# Questions for a minibinder facing a MerR-type domain protein

The target is an HTH merR-type domain-containing protein from Pleurocapsales, and the sequence here may be one domain of it. Proteins with this kind of domain typically bind DNA and regulate transcription. Every structure and outcome below is computed, a model's prediction and not a laboratory result.

Target sequence: MASLLIMGEAFFTSTEASKITGCSRRQLQYWRRQGVVVPTVNPGGKGRNVYYSESDLLILAVMEYLLSIGLNFDTSLTALNILMTKNLFLSAKSWTKDQTRLMFFLSLDNEEVRLENFNVELAKQKLEEGYPVIPFCCDRIYDKLQSNLKYFHQGQSDISCRENN

The binder is a 77-residue minibinder. Starting design: DDDEEEVEEDEATAELSDAAVDALLRVFAETGSLAEMRREYKRIMAGLSPEQARKLRRAKGRPAAKQFKALRRRILR

Structure prediction before any mutation:
Amino acid sequence: MASLLIMGEAFFTSTEASKITGCSRRQLQYWRRQGVVVPTVNPGGKGRNVYYSESDLLILAVMEYLLSIGLNFDTSLTALNILMTKNLFLSAKSWTKDQTRLMFFLSLDNEEVRLENFNVELAKQKLEEGYPVIPFCCDRIYDKLQSNLKYFHQGQSDISCRENN
Amino acid sequence: DDDEEEVEEDEATAELSDAAVDALLRVFAETGSLAEMRREYKRIMAGLSPEQARKLRRAKGRPAAKQFKALRRRILR
């Protein structure tokens, strides 16, 4: 695990979180109300002063990925909950190579979601059977988020060296 | 482009070969990267004859392949 997930994290407004993760502000508001992400600072949302931690941004990045590949909200939330239950992307173990290559299978009839280690032969079998196979890699989602954060910080430096307001 | 809106194109049966699908899946197994899968897809398409490539771009694939569509859409954009 990163040494201190609850210490040393920067905090971001809804506008900043939207820009970094690609989630719209409307999506962030809706997901907050649905309990997908509860902003670390001012979770009640009074006014416009909610703030997201970097850990919150990772959860948002996972949701954005799942939605971007075509899953609906309910299916994506189910998949997210499976990942959080297994603690696959919030612990140091989620960064090991033998635990970061995953796939989800979707049931065609009841939208049941299963998580497995990525396996080429199993994926081919399920595709032949007509089931969706959704590849998922924890460390790649994390790396993309870190890249977006780096780009965001560089934009702040280029505009000014002062605190974003 | 929705899974729910899929229009069947039974006469357009062109789809990626089993070897091509295997190659794409193996790229993900090794790298964890959809970007690398997209690059491999592009190499596969570039290695096809113009007729084969045209048929694949026009085809929606088999009904079973439409569940692969969510992955393909991300790769193929």

Where does the starting design sit? Its helix 1 lies against the target's F118, V120, A123 and K124, with the acids E121 and E128 close by. Around that patch are the target's P135, F136 and C137, a strand stretch that is largely greasy, and the basic residues R101 and R140. The binder's helix 4 covers the target's L127, the loop at G130 to P132, and Y65, S68 and I69. So the site mixes oily surface with charges of both signs. Each mutant below is compared with the current lead, which at first is this starting design.

## D22->E

Q: Is D22->E, in the binder's helix 1, expected to be affinity-enhancing or affinity-reducing?

A: Expected to be reducing, and by a large margin against the current lead. D22 forms a salt bridge with the target's K124, while sitting near the like-charged E121. With E22 the model finds no dependable pose, so there are no new contacts to read. The swap keeps the negative charge, so charge alone can't explain the loss; the longer side chain may simply fit less well. The starting design remains the lead.

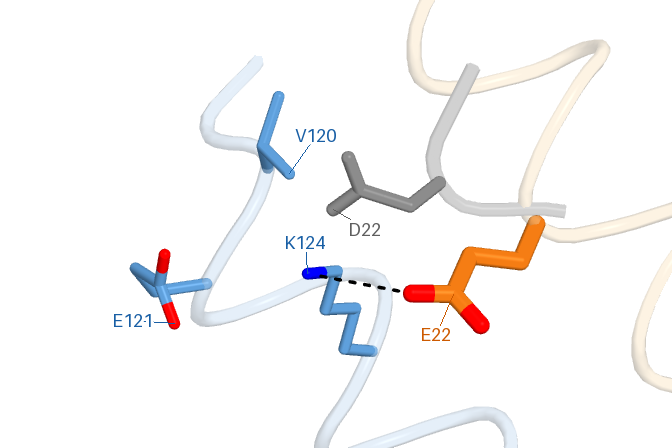
Close-up of D22->E, with the old side chain in gray, the new one in orange and the target's V120, E121 and K124 in blue. Dashes in these pictures mark polar contacts in a single prediction; the text follows the consensus of the predictions, so the two can differ.

## S33->T

Q: Before I put S33->T on the order sheet, tell me: does it hurt binding to the target?

A: Yes, predicted binding suffers badly. S33 sits in the loop after the binder's helix 1, where it makes only slight contact with the target's R140. Threonine keeps the hydroxyl and adds one methyl group, yet the model loses its confident placement of the binder. So small a contact does not explain so large a drop, and we should leave it unexplained. The lead is unchanged.

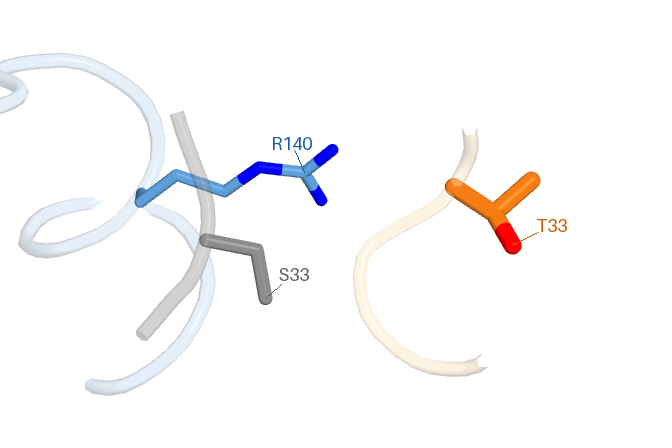
Close-up of S33->T, the variant laid onto the earlier design's pose, with the target's R140.

## A29->W

Q: Tell me whether the A29->W variant, changed in the binder's helix 1, gains or loses affinity for the target.

A: It loses affinity, by prediction, and heavily. In the current lead, A29 rests against the target's F118. Tryptophan is aromatic and far larger, and one might hope for a good partner to F118, but the model offers no trustworthy pose. Without one, the contacts can't tell us what goes wrong. The lead stays as it is.

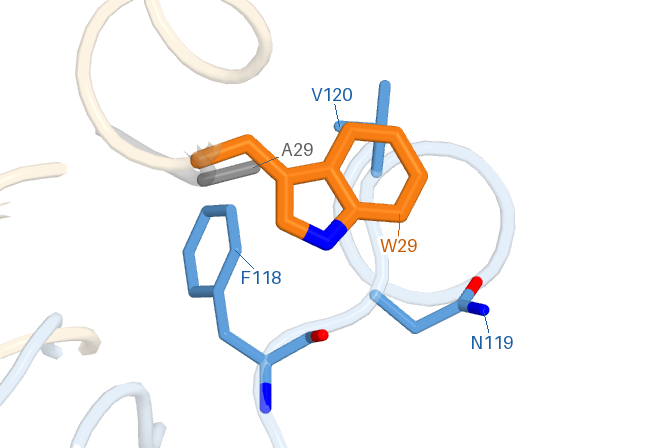
Close-up of A29->W, the variant laid onto the earlier design's pose, with the target's F118, N119 and V120.

## A64->K

Q: Is A64->K, in the binder's helix 4, expected to be affinity-enhancing or affinity-reducing?

A: Expected to be enhancing: this mutant ranks plainly better and becomes the current lead. A64 lies lightly near the target's L127 and G130; K64 lies lightly near E128 instead. Elsewhere, the binder's D18 gains a salt bridge with the target's K124, and E30 gains one with K97. In exchange, L71 lets go of P135, and R74 loses Y65 and its hydrogen bond to S68. A positive lysine plausibly suits the acidic surface at E128, though its own contact there is slight.

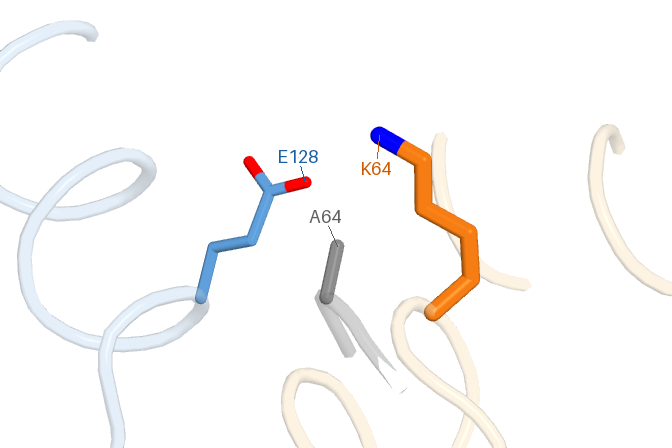
Close-up of A64->K, the old binder laid onto the new pose, with the target's E128.

## A29->E, S33->Q, R74->Y

Q: Before I put A29->E, S33->Q and R74->Y on the order sheet together, tell me: do they hurt binding to the target?

A: Yes, the predicted loss is large, and the K64 design stays in front. In that lead, A29 in helix 1 meets the target's F118, S33 in the loop lies slightly against R140, and R74 in helix 4 leans on I134. The changed binder has no pose worth trusting, so none of the new side chains can be assigned a contact. An acid facing the oily ring of F118 may be one problem, but three swaps arrive together and the blame can't be divided.

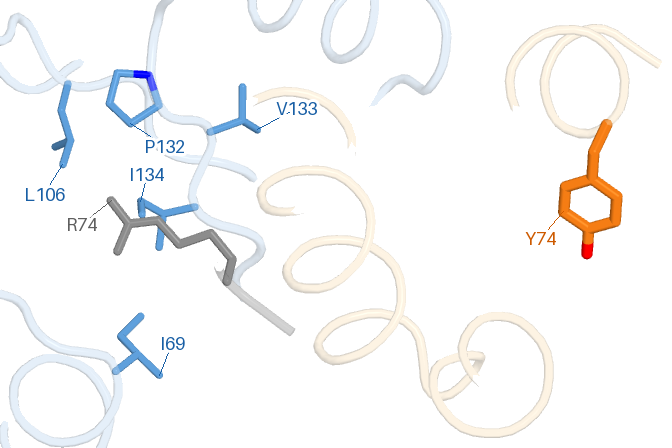
Close-up of R74->Y, the variant laid onto the earlier design's pose, with the target's I69, L106, P132, V133 and I134.

## D18->E, L34->F, A70->E

Q: Tell me whether the D18->E, L34->F, A70->E variant gains or loses affinity for the target.

A: It loses affinity, the model predicts, and by a lot. In the current lead, D18 in helix 1 holds a salt bridge with the target's K124, L34 in helix 2 covers Y65, and A70 in helix 4 lies lightly by L127. After the swaps the predicted pose falls apart. Placing a charged glutamate beside the greasy L127 is a plausible fault, but nothing here isolates it from the other two changes. The lead carries on.

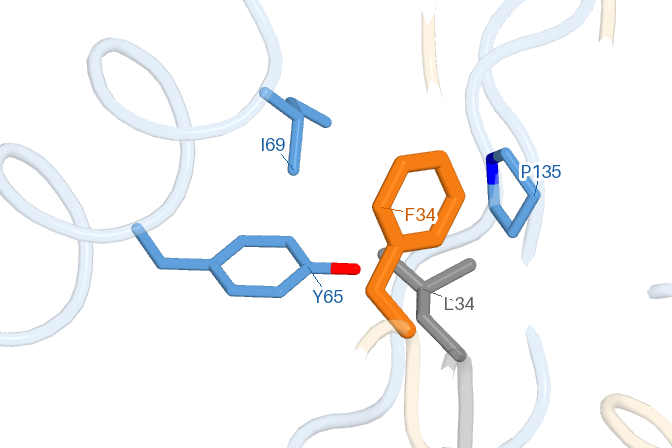
Close-up of L34->F, with the target's Y65, I69 and P135.

## S17->R, K64->G, Q67->G

Q: Is the trio S17->R, K64->G and Q67->G expected to be affinity-enhancing or affinity-reducing?

A: Expected to be enhancing. It ranks plainly better, and all three swaps are carried forward in the new lead. S17 in helix 1 has no steady target contact, whereas R17 forms a salt bridge with the target's E128. In helix 4, K64 has only a slight contact with E128, while G64 hydrogen-bonds to it, backbone to backbone. Q67 lies against L127; G67 only grazes L127, G130 and Y131. The binder's L25 also gains L127, M37 gains P135 and P63 gains E129, while D18 gives up its salt bridge with K124. Opposite charges plausibly make R17 a good match for E128, but the trio shares the credit.

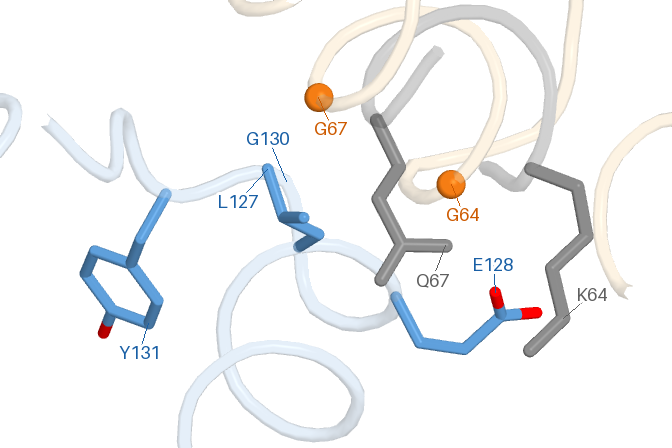
Close-up of Q67->G and K64->G, the old binder laid onto the new pose, with the target's L127, E128, G130 and Y131.

## G67->H

Q: Before I put G67->H, in the binder's helix 4, on the order sheet, tell me: does it hurt binding to the target?

A: Yes, predicted binding suffers severely, even though the local contacts grow. G67 only grazes the target's L127, G130 and Y131. H67 lies firmly against those three and P132, and its side chain hydrogen-bonds to the backbone of G130. But the binder's R17 loses its salt bridge with E128, L25 loses L127, and M37 loses P135. The likely lesson is that bulk here wins local contacts at the expense of others. G67 stays in the lead.

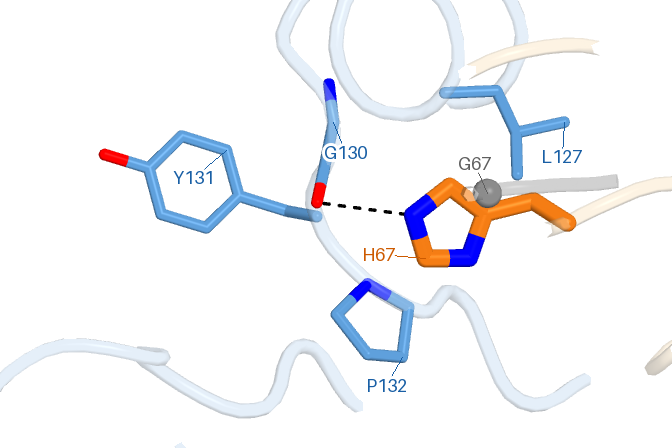
Close-up of G67->H, with the target's L127, G130, Y131 and P132.

## D22->E, E30->Y, S33->R

Q: Tell me whether the D22->E, E30->Y, S33->R variant gains or loses affinity for the target.

A: It loses affinity, in a large predicted drop from the current lead. D22 and E30 are in helix 1, S33 in the loop that follows. D22 still bridges to the target's K124, E30 lies lightly by R101, and S33 lightly by R140. The mutant has no reliable pose to compare. D22->E alone is already predicted to be very harmful in the starting design, so it probably contributes here. The shares of the other two remain unknown.

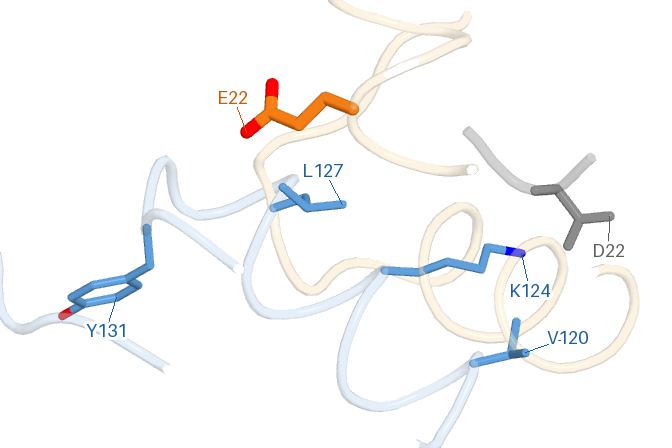
Close-up of D22->E, the variant laid onto the earlier design's pose, with the target's V120, K124, L127 and Y131.

## L25->K

Q: Is L25->K, in the binder's helix 1, expected to be affinity-enhancing or affinity-reducing?

A: Expected to be reducing, and strongly so. In the current lead, L25 nestles among the target's F118, V120, A123, K124 and L127, a mostly oily pocket. With lysine there, no convincing pose survives. The probable reason is plain: a positive charge is poorly suited to greasy neighbors, and the target's K124 is positive too. The lead keeps its leucine.

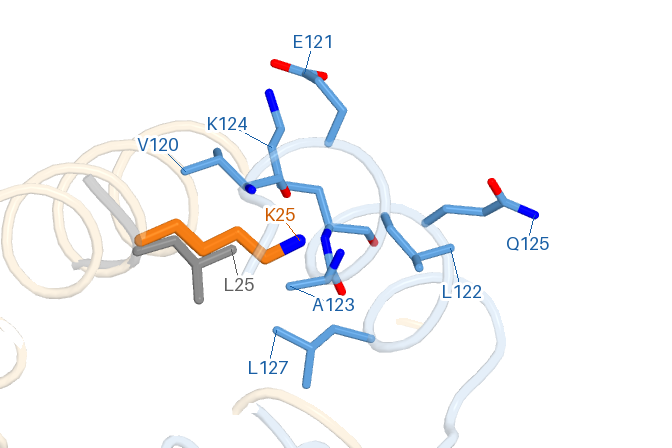
Close-up of L25->K, the variant laid onto the earlier design's pose, with the target's V120, E121, L122, A123, K124, Q125 and L127.

## R26->K

Q: Before I put R26->K, in the binder's helix 1, on the order sheet, tell me: does it hurt binding to the target?

A: No, it's predicted to be essentially neutral. R26 lies over the target's V120 and forms a salt bridge with E121, but it also sits near the like-charged K124. K26 keeps V120 and loses both the salt bridge and the closeness to K124. Perhaps a lost attraction and a relieved repulsion roughly cancel. With no clear gain, the swap is not carried forward.

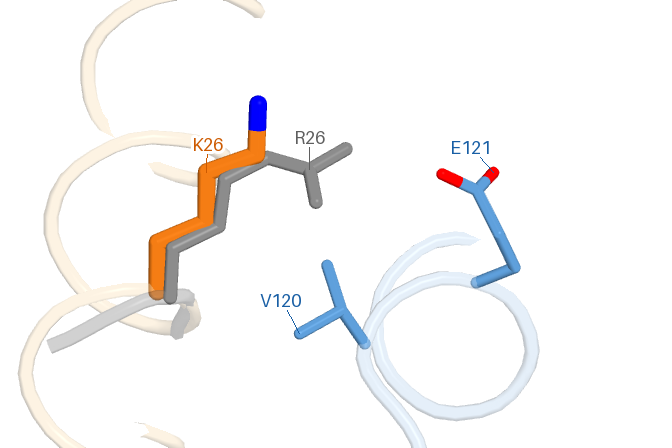
Close-up of R26->K, with the target's V120 and E121.

## V21->D, D22->W, E30->Q

Q: Tell me whether the V21->D, D22->W, E30->Q variant, changed three times in helix 1, gains or loses affinity for the target.

A: It loses affinity, with another large predicted fall. In the current lead, V21 lies lightly by the target's K124 and L127, D22 bridges to K124, and E30 lies lightly by R101. The modelled complex is no longer dependable after the swaps. Tryptophan has no charge to offer K124, so losing that salt bridge may matter, but the three changes can't be separated. The lead is untouched.

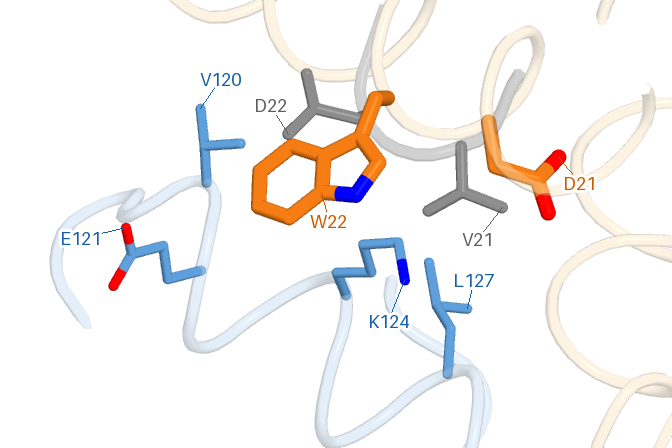
Close-up of D22->W and V21->D, with the target's V120, E121, K124 and L127.

## D18->Y, R26->I, R74->V

Q: Is the set D18->Y, R26->I and R74->V expected to be affinity-enhancing or affinity-reducing?

A: Expected to be neither; it ranks about level with the current lead, which stays. In helix 1, D18 has no steady contact, while Y18 lies against the target's E128. R26 gives up its salt bridge with E121, and I26 keeps only a light touch on V120. In helix 4, R74 covers I69 and I134, while V74 keeps just I69. The binder's A70 also picks up P132. Gains and losses may offset one another, though the set can't show how each swap fares alone.

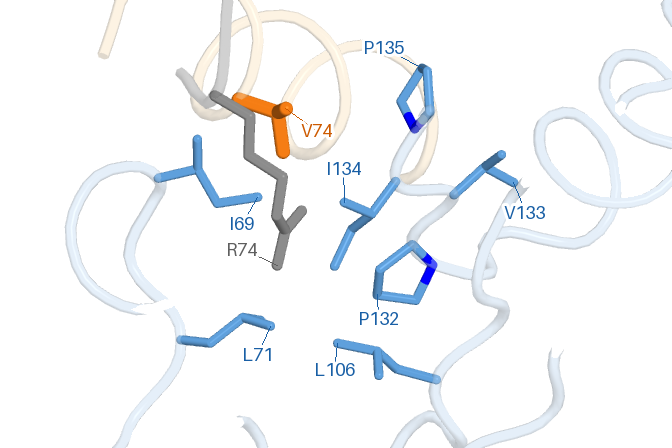
Close-up of R74->V, with the target's I69, L71, L106, P132, V133, I134 and P135.

## F28->Q

Q: Before I put F28->Q, in the binder's helix 1, on the order sheet, tell me: does it hurt binding to the target?

A: Yes, predicted binding is plainly worse, though a pose remains. F28 covers the target's F118, P135, F136 and C137. Q28 holds on to F118 and P135 but drops F136 and C137, and the binder's L71 loses P135 as well. A polar amide is probably a poorer match than an aromatic ring for this oily patch. The lead keeps F28.

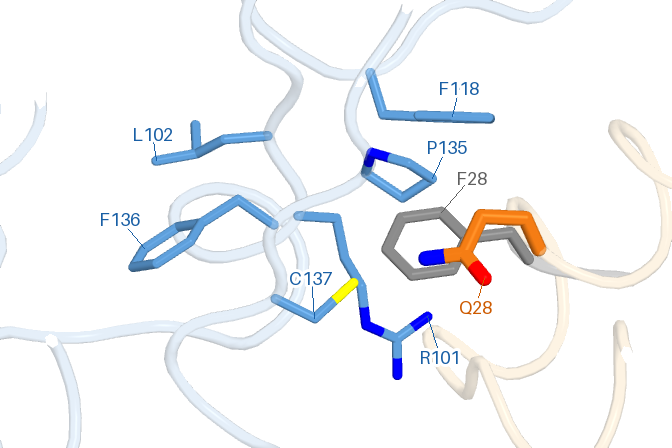
Close-up of F28->Q, with the target's R101, L102, F118, P135, F136 and C137.

## A29->Y

Q: Tell me whether the A29->Y variant, changed in the binder's helix 1, gains or loses affinity for the target.

A: It gains affinity, by prediction: plainly better, and the new current lead. A29 meets only the target's F118. Y29 keeps F118, adds K97 and R101, and hydrogen-bonds with D98, while the backbone at position 29 hydrogen-bonds to R101. The binder's M37 and L71 both lose P135. Tyrosine likely suits this spot because it pairs an aromatic ring with a polar hydroxyl. Tryptophan is predicted to fail here in the starting design, so aromatic bulk alone is not enough.

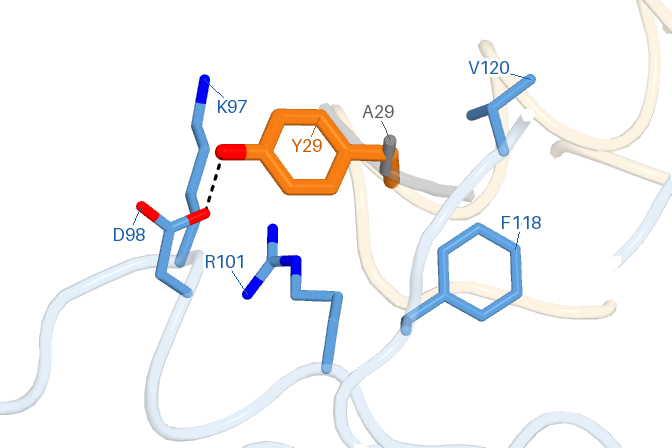
Close-up of A29->Y, with the target's K97, D98, R101, F118 and V120.

## G67->Y

Q: Is G67->Y, in the binder's helix 4, expected to be affinity-enhancing or affinity-reducing?

A: Expected to be reducing, by a large margin. G67 only skims the target's L127 and G130 in the Y29 lead. Y67 presses on L127, P132 and V133, its side chain hydrogen-bonds to the backbone of V133, and the binder's I75 gains P135. Yet L25 loses A123, K124 and L127. As with histidine, a large side chain here seems to cost more than it brings. The lead holds.

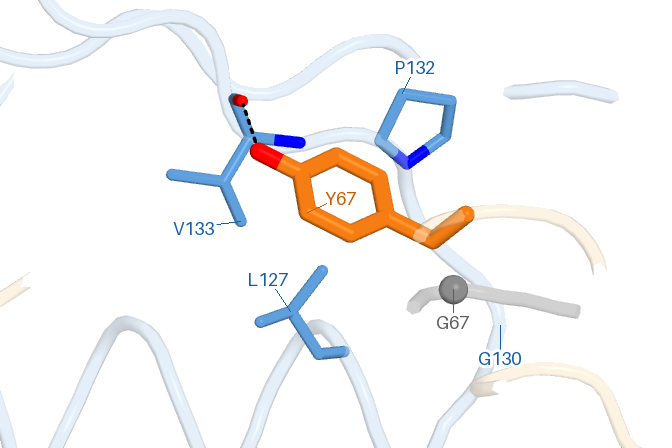
Close-up of G67->Y, with the target's L127, G130, P132 and V133.

## F28->Q, now beside Y29

Q: Before I put F28->Q on the order sheet for the Y29 lead, tell me: does it hurt binding to the target?

A: Yes, and the predicted loss is now large. F28 in this lead covers the target's R101 as well as F118, P135, F136 and C137. With Q28 no confident placement remains. The inference is the same as before: a polar side chain suits this mostly greasy patch poorly. Why the loss is greater than in the earlier lead, the contacts don't say.

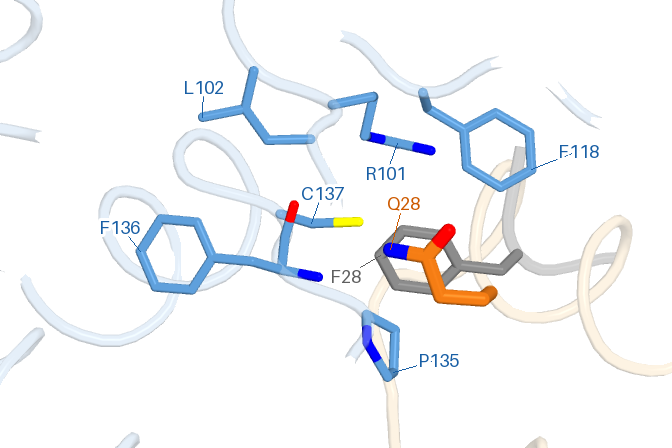
Close-up of F28->Q in the Y29 lead, with the target's R101, L102, F118, P135, F136 and C137.

## The final design

The overall best is the Y29 lead, which is predicted to be far better than the starting design. It carries R17, Y29, G64 and G67.

Final design: DDDEEEVEEDEATAELRDAAVDALLRVFYETGSLAEMRREYKRIMAGLSPEQARKLRRAKGRPGAKGFKALRRRILR

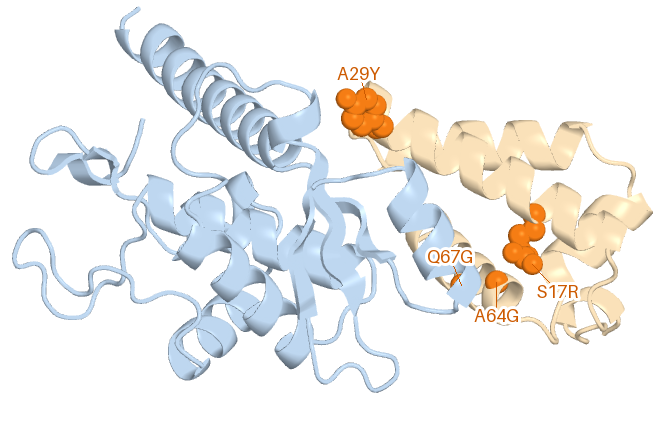
The whole final complex, with the target in pale blue, the binder in pale orange, and the side chains that differ from the start as orange spheres.

## What does this target want from a binder?

The predictions favor a greasy core in the binder's helix 1. Position 25 wants an oily side chain such as leucine against the target's F118, V120, A123 and L127, and lysine is to be avoided. Position 28 wants an aromatic ring over F118, P135, F136 and C137; glutamine fails twice.

Around that core, charge and exact shape both count. Keep aspartate at 22 for the target's K124, since even glutamate is predicted to be costly. Arginine at 17 faces E128 well, though it arrives with two other swaps. Position 29 favors tyrosine, which reaches K97, D98, R101 and F118; tryptophan does poorly, and so does a set containing glutamate. E30 bridges to K97 in the final design, and both sets that change it fail, but neither isolates it. Position 26 is forgiving: lysine is neutral alone, and isoleucine is neutral within a set.

In helix 4, keep position 67 small, because histidine and tyrosine both cost contacts elsewhere. At 64, lysine improves on alanine, and glycine then replaces it within a successful trio. Finally, leave S33 alone: threonine is predicted to do badly there, for reasons the contacts don't reveal.